# Shaping a minibinder for zebrafish TBCC domain-containing protein 1

A tyrosine stood in the middle of the binding site, its aromatic ring rising from a row of strands bordered by a loop. It belonged to the target, the C-CAP/cofactor C-like domain of TBCC domain-containing protein 1 from Danio rerio.

Target sequence: PPGSRLVLMSQVCKQTLAKDSEKLNDVNIKLHRCSEAFIYLLSPLWSVTLDKCRNSTLVLGPVRTSVHIQSCENVRVVCVAGRLTIGGSFNCTIHSLTPTRPLLLPGNASLTLGPFHTQYPTLEDHMASAGLAVVPNLWNQPLLFGV

The starting minibinder, 94 residues long: MRKFKNFEDFLEELLEAVKERIRRSPGSKGRISKKDFLKVAHDVGLAFERAQPDQEEKRINPFIHIVVWLNAQKKESLSLEEVEAFLKTLLPKR

That tyrosine, target Y40, lay against the binder's third helix, which also reached target D20, R76 and the loop from H117 to P121. The binder's second helix used H42 to meet target K14, Q15, T16 and F38.

All structures and effects here came from comparing computed predictions, and none was measured. In each trial, a script made one or more substitutions in the best design so far, the incumbent.

## Trial 1: E56A

E56A, in the binder's third helix, was predicted to be helpful and gave a new incumbent. The glutamate had formed a salt bridge with target R76, which alanine only grazed. Neighbouring binder E57 took over that bridge, and binder H42 gained a hydrogen bond to the backbone of target K14. One acidic side chain may have been all this arginine could use.

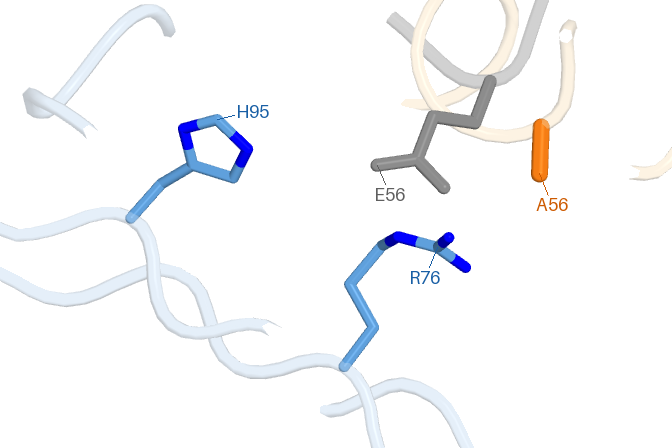
E56A beside target R76 and H95, with the old side chain in gray, the new one in orange and target residues in blue. These views use one predicted model apiece and draw its polar contacts as dashes; the text counts only contacts that most of the models share.

## Trial 2: I64M

With I64M, midway along the third helix, the design was less likely to bind, by the model, and the incumbent stayed. Isoleucine had nestled among target Y40, V59, T118 and Y120. Methionine kept the tyrosines and reached Q119 but let go of V59 and T118. Its long, flexible chain may have fitted this space awkwardly.

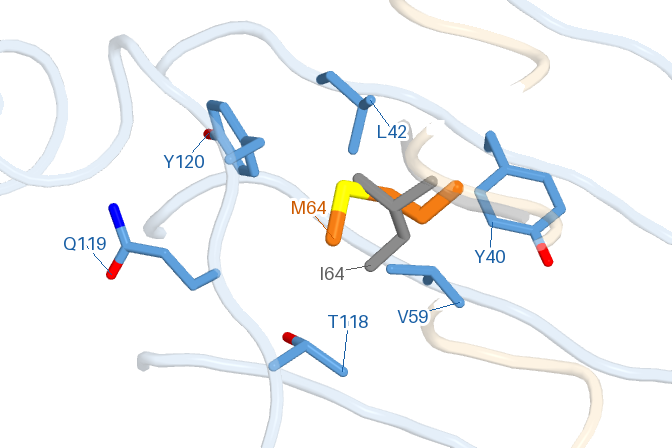
I64M among target Y40, L42, V59, T118, Q119 and Y120.

## Trial 3: N61V

The third-helix substitution N61V was predicted to be harmless, but it offered no gain and was not kept. Valine still rested against target T118, although asparagine's hydrogen bond to the backbone of target Q119 disappeared. New hydrogen bonds from binder R59 to target Y40 and from binder N71 to target D20 may have compensated.

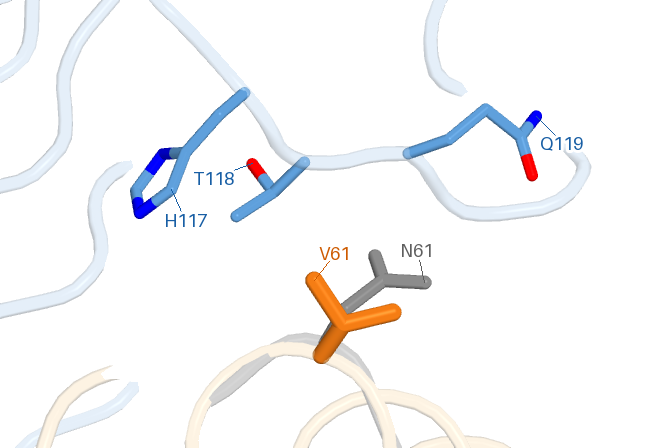
N61V next to target H117, T118 and Q119.

## Trial 4: V68W

V68W, farther along the same helix, left the design about as likely to bind, by the model, so valine stayed. Valine had touched target P121, whereas tryptophan spread across Y120, P121 and T122 and hydrogen-bonded to T122. Meanwhile, binder H42 lost its bonds to the backbone of target K14 and Q15. A gain on one side of the site was perhaps paid for on the other.

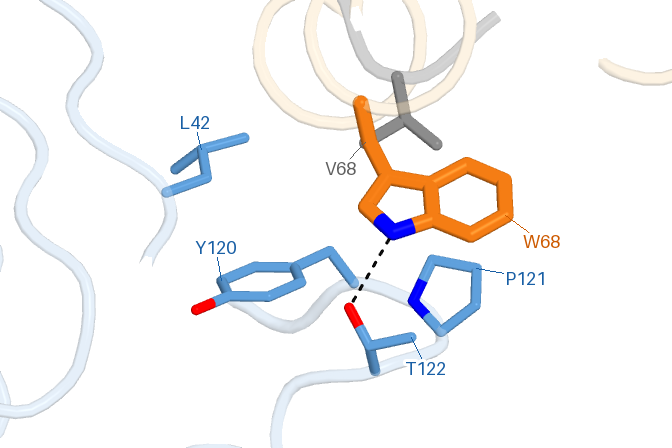
V68W with target L42, Y120, P121 and T122.

## Trial 5: N71K

Near the end of the third helix, N71K was predicted to be harmful and was dropped. Asparagine had lain against target D20, and lysine turned that contact into a salt bridge. However, binder N61 lost its hold on target T118 and Q119. Exposed salt bridges often yield little because water already satisfies both charges, so this one may not have covered the losses elsewhere.

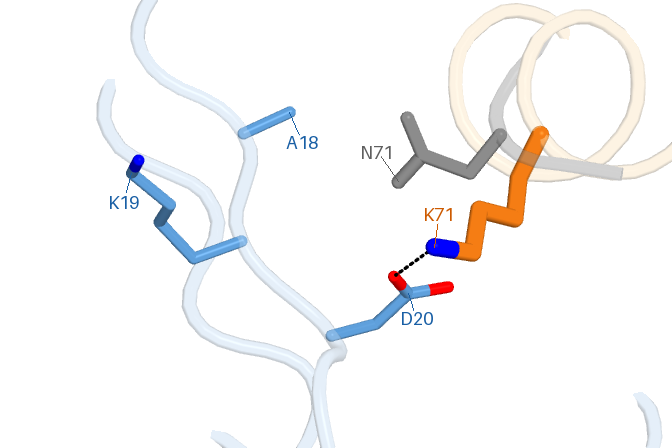
N71K beside target A18, K19 and D20.

## Trial 6: I64A

By the model, I64A made binding neither more nor less likely, and the incumbent was unchanged. Alanine still touched target Y40 and Y120 but fell short of V59 and T118. Its neighbours on the third helix seemed to fill in, with binder I60 meeting target V59 and binder N61 meeting target Q119. Bulk at position 64 was apparently dispensable.

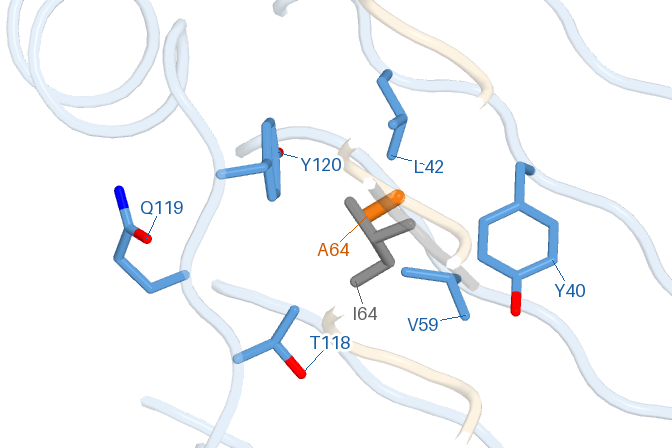
I64A amid target Y40, V59, T118 and Y120.

## Trial 7: L38N

In the binder's second helix, L38N was predicted to be harmless, with no advantage to carry forward. Leucine had only brushed target T16 and A18, while asparagine hydrogen-bonded to the T16 backbone. An amide suits exposed strand backbone, but any benefit may have been offset as binder F63 lost contact with target Y40 and binder N71 with target D20.

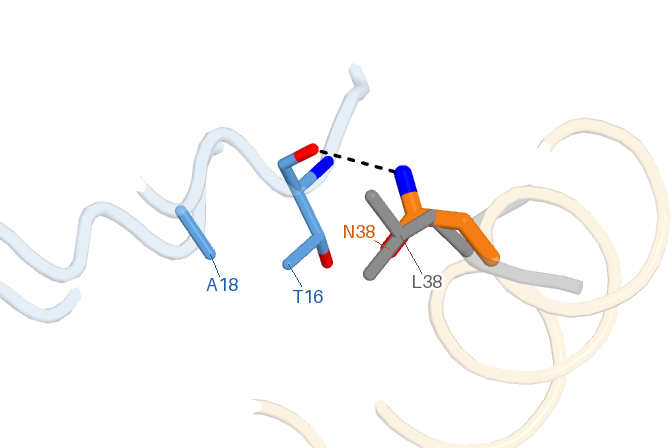
L38N alongside target T16 and A18.

## Trial 8: E57L and H65F

Together, the third-helix substitutions E57L and H65F were predicted to be harmful, and neither was kept. Leucine lay against target R76 and H95 but gave up glutamate's salt bridge to R76 and hydrogen bond to H117. Phenylalanine pressed on target Q119 and P121, where histidine had just skimmed Q119. Binder H42 also lost bonds to the backbone of target K14 and T16. Trading polar bonds for hydrophobic contact may have been costly, though neither substitution could be blamed alone.

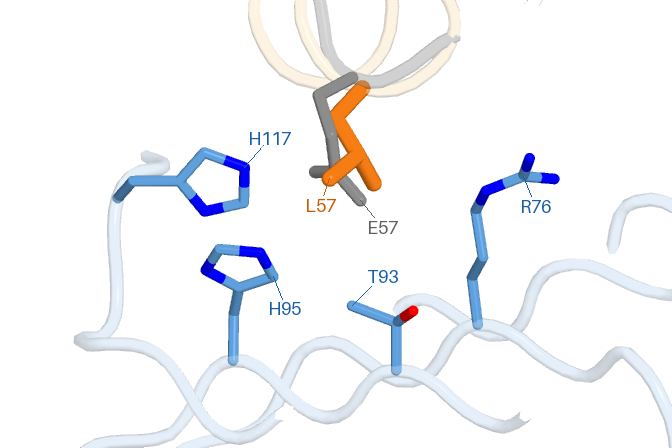
E57L near target R76, T93, H95 and H117.

## Trial 9: P62K and I64A

Pairing P62K with I64A in the third helix made the design far more likely to bind, by the model, and both entered the incumbent. Neither proline nor lysine at position 62 made lasting contact with the target. Of isoleucine's partners, alanine retained only target Y120, while binder I60 gained target V59 and binder H65 gained target Y120.

I64A alone had been neutral in trial 6, which pointed to P62K, by itself or together with the alanine. Proline lacks the backbone hydrogen that helical bonding requires, so replacing it plausibly let the helix sit better across the site.

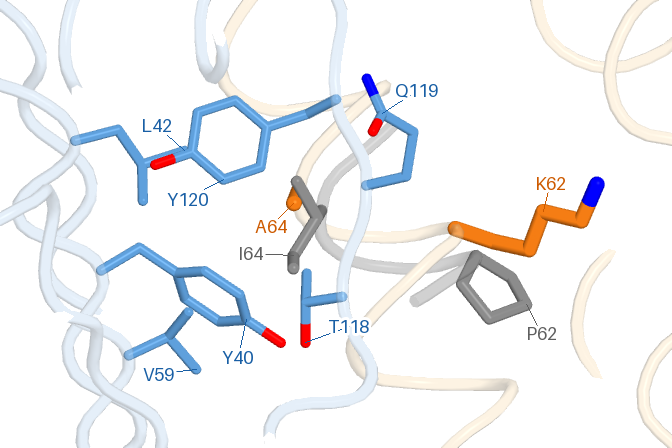
I64A and P62K with target Y40, V59, T118 and Y120.

## Trial 10: A64L

A64L was predicted to be harmless but no improvement, so alanine remained. Where alanine had touched target Y120, leucine reached Y40, L42 and T118, and binder I60 lost its contact with target V59. As in trial 6, positions 60 and 64 seemed to share the job of covering this hydrophobic patch, with one yielding as the other grew.

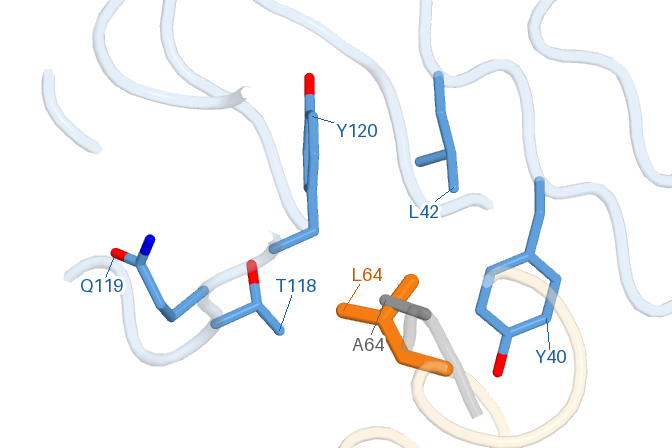
A64L among target Y40, L42, T118, Q119 and Y120.

## Trial 11: A56E

Restoring the original glutamate through A56E was predicted to be harmful, and the incumbent kept alanine. Both residues touched target R76, and glutamate added a hydrogen bond to target T57 without recovering its salt bridge. Binder H42 lost contact with target K14, as did binder F63 with target T16. Echoing trial 1, this suggested that a small, neutral side chain let the rest of the interface settle better.

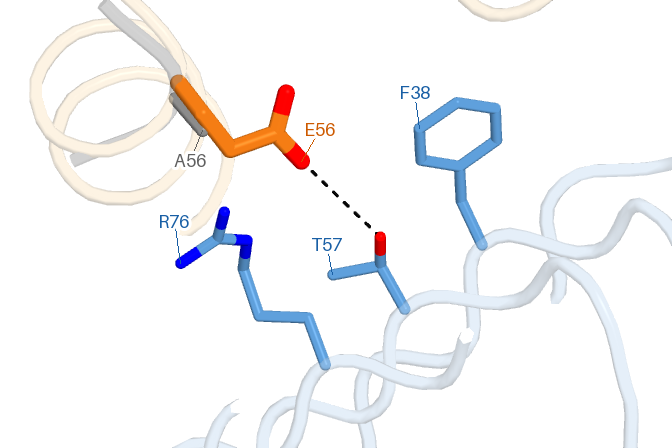
A56E beside target F38, T57 and R76.

## Trial 12: L38E

After L38E in the second helix, the design was far less likely to bind, by the model, and was discarded. Leucine had rested on target A18, whereas glutamate hardly reached T16 or A18. Binder H42 lost its bond to the backbone of target T16, and binder H65 its bond to that of target Q119. Since asparagine had been tolerated here, charge was a likelier problem than polarity: a carboxylate is costly to shield from water and cannot donate a hydrogen bond.

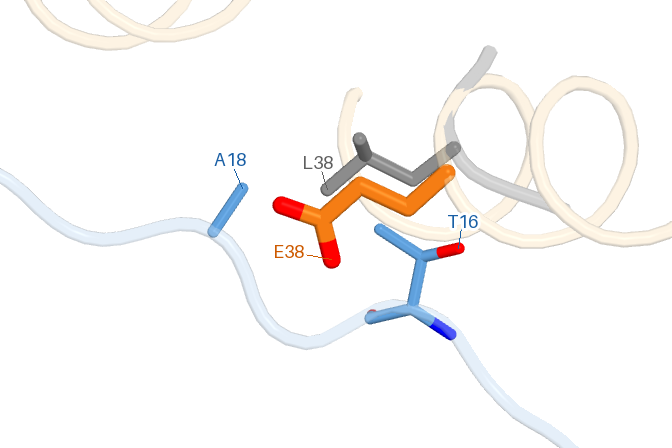
L38E next to target T16 and A18.

## Trial 13: L38F and E49Q

The second-helix pair L38F and E49Q was predicted to be harmless, without displacing the incumbent. Phenylalanine sat against target A18 as leucine had, and glutamine firmed up glutamate's faint contact with target F38. Elsewhere, binder R59 left target F38 and binder I60 left target V59. These uncharged replacements appeared to redistribute contacts, although their separate effects remained unknown.

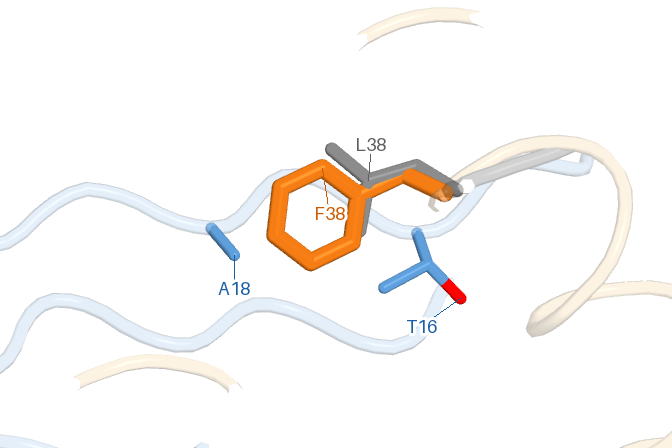
L38F with target T16 and A18.

## Trial 14: N71Q

N71Q left the modelled likelihood of binding about the same and was not adopted. Late in the third helix, asparagine had hydrogen-bonded to the backbone of target A18. The longer glutamine bonded to the backbone of target K19 and S21 instead, still touching D20. Either neutral amide seemed able to find a backbone partner here, which lysine had not done in trial 5.

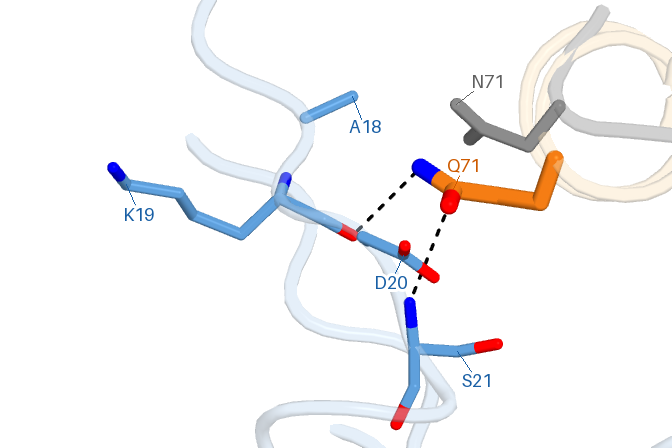
N71Q alongside target A18, K19, D20 and S21.

## Trial 15: H65Q

H65Q, on the third helix, was predicted to be harmless, though with nothing gained the histidine stayed. Glutamine preserved the contact with target Y120 but lost both the one with P121 and the hydrogen bond to the Q119 backbone. Binder A64 picked up target Y40. The hydrogen bond was apparently not essential.

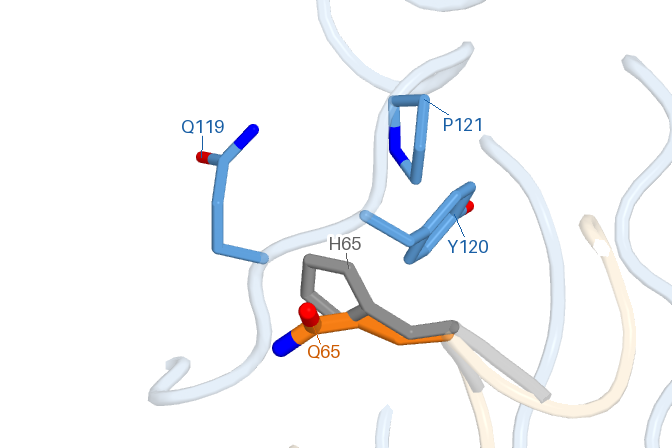
H65Q near target Q119, Y120 and P121.

## Trial 16: G27S

The loop substitution G27S made the design more likely to bind, by the model, and became part of the incumbent. Neither glycine nor serine had a consistent partner on the target, and no contacts changed elsewhere, so the interface did not explain the result. Serine allows less backbone freedom than glycine and may have steadied the binder's loop.

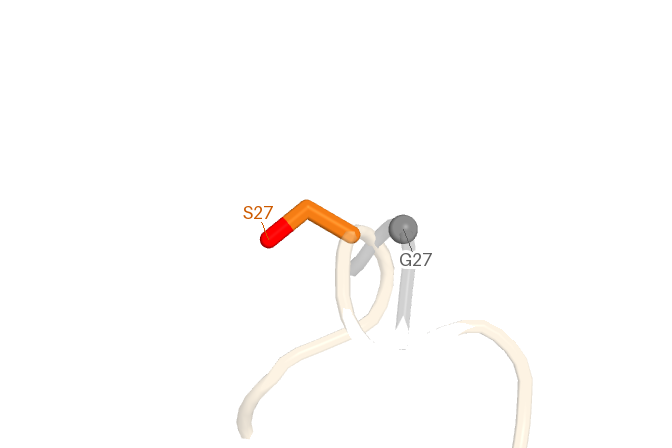
G27S, with no target residue near enough to be drawn.

## Trial 17: G45A and F63S

G45A in the second helix and F63S in the third were jointly predicted to be harmless, and the incumbent stood. Alanine made fuller contact with target F38 than glycine had. Serine stayed against target Y40 but lacked phenylalanine's reach to T16, and binder H42 loosened its hold on target Q15 and T16. A gain and a loss may have cancelled, or both substitutions may have mattered little.

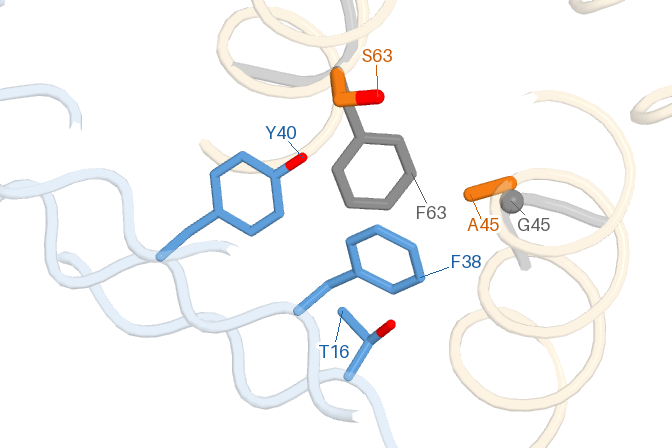
F63S and G45A with target T16, F38 and Y40.

## Trial 18: R59L

Early in the third helix, R59L was predicted to be very harmful and was rejected. Arginine had lain against target F38, while leucine merely grazed target Y40. Binder E57 regained a salt bridge with target R76, but binder H42 lost its contact with target K14's side of the site in part, along with its bond to the Q15 backbone. Arginine's long reach and flat, positive tip suit an aromatic surface, and leucine probably could not replace them.

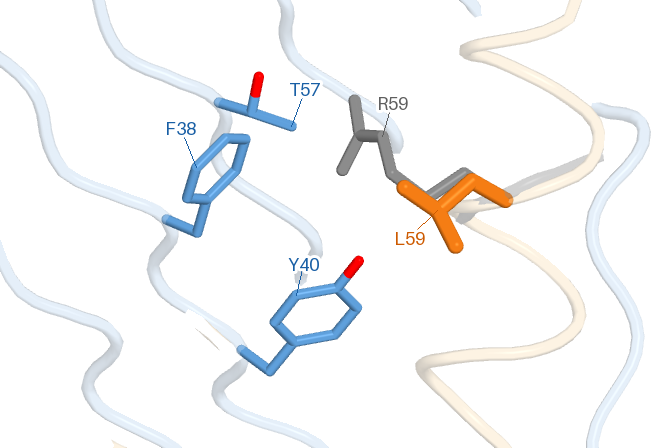
R59L beside target F38, Y40 and T57.

## The final design and what this target wants

The best design overall came from trial 16. It carried G27S, E56A, P62K and I64A, had a confidently predicted interface, and was far more likely to bind than the starting design, by the model.

Final sequence: MRKFKNFEDFLEELLEAVKERIRRSPSSKGRISKKDFLKVAHDVGLAFERAQPDQAEKRINKFAHIVVWLNAQKKESLSLEEVEAFLKTLLPKR

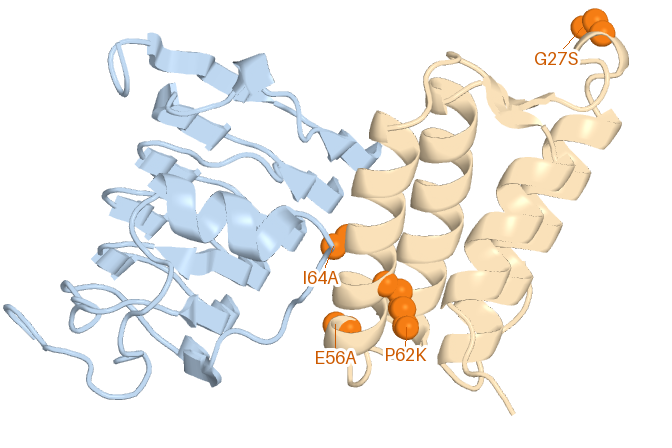
The whole final complex, with the target in pale blue, the binder in pale orange and side chains that differ from the start as orange spheres.

The predictions favored a polar anchor beside a largely hydrophobic helical face. Binder H42 hydrogen-bonded along the backbone of target K14 to T16, while binder I60, F63, V67 and V68 covered the surface around target Y40, L42, V59, Y120 and P121. Binder H42, I60 and V67 were never varied, so the case for them rested on contacts alone.

Among the binder positions tested, the model preferred arginine at 59 against target F38, a small neutral residue at 56 beside target R76, an uncharged residue at 38 and a neutral amide at 71. Position 64 accepted alanine, leucine or isoleucine. Binder N61 and H65 bonded to the backbone of target Q119, though either bond could be spared. Away from the contacts, the predictions favored serine over glycine at 27 and, alongside A64, lysine over proline at 62.

The binder choices to avoid, by these predictions, were above all glutamate at 38 and leucine at 59, followed by glutamate at 56, methionine at 64, lysine at 71, and leucine at 57 paired with phenylalanine at 65. Extra bulk or a new salt bridge did not reliably help, and the largest predicted gain came with a change that plausibly improved the helix presenting the contacts.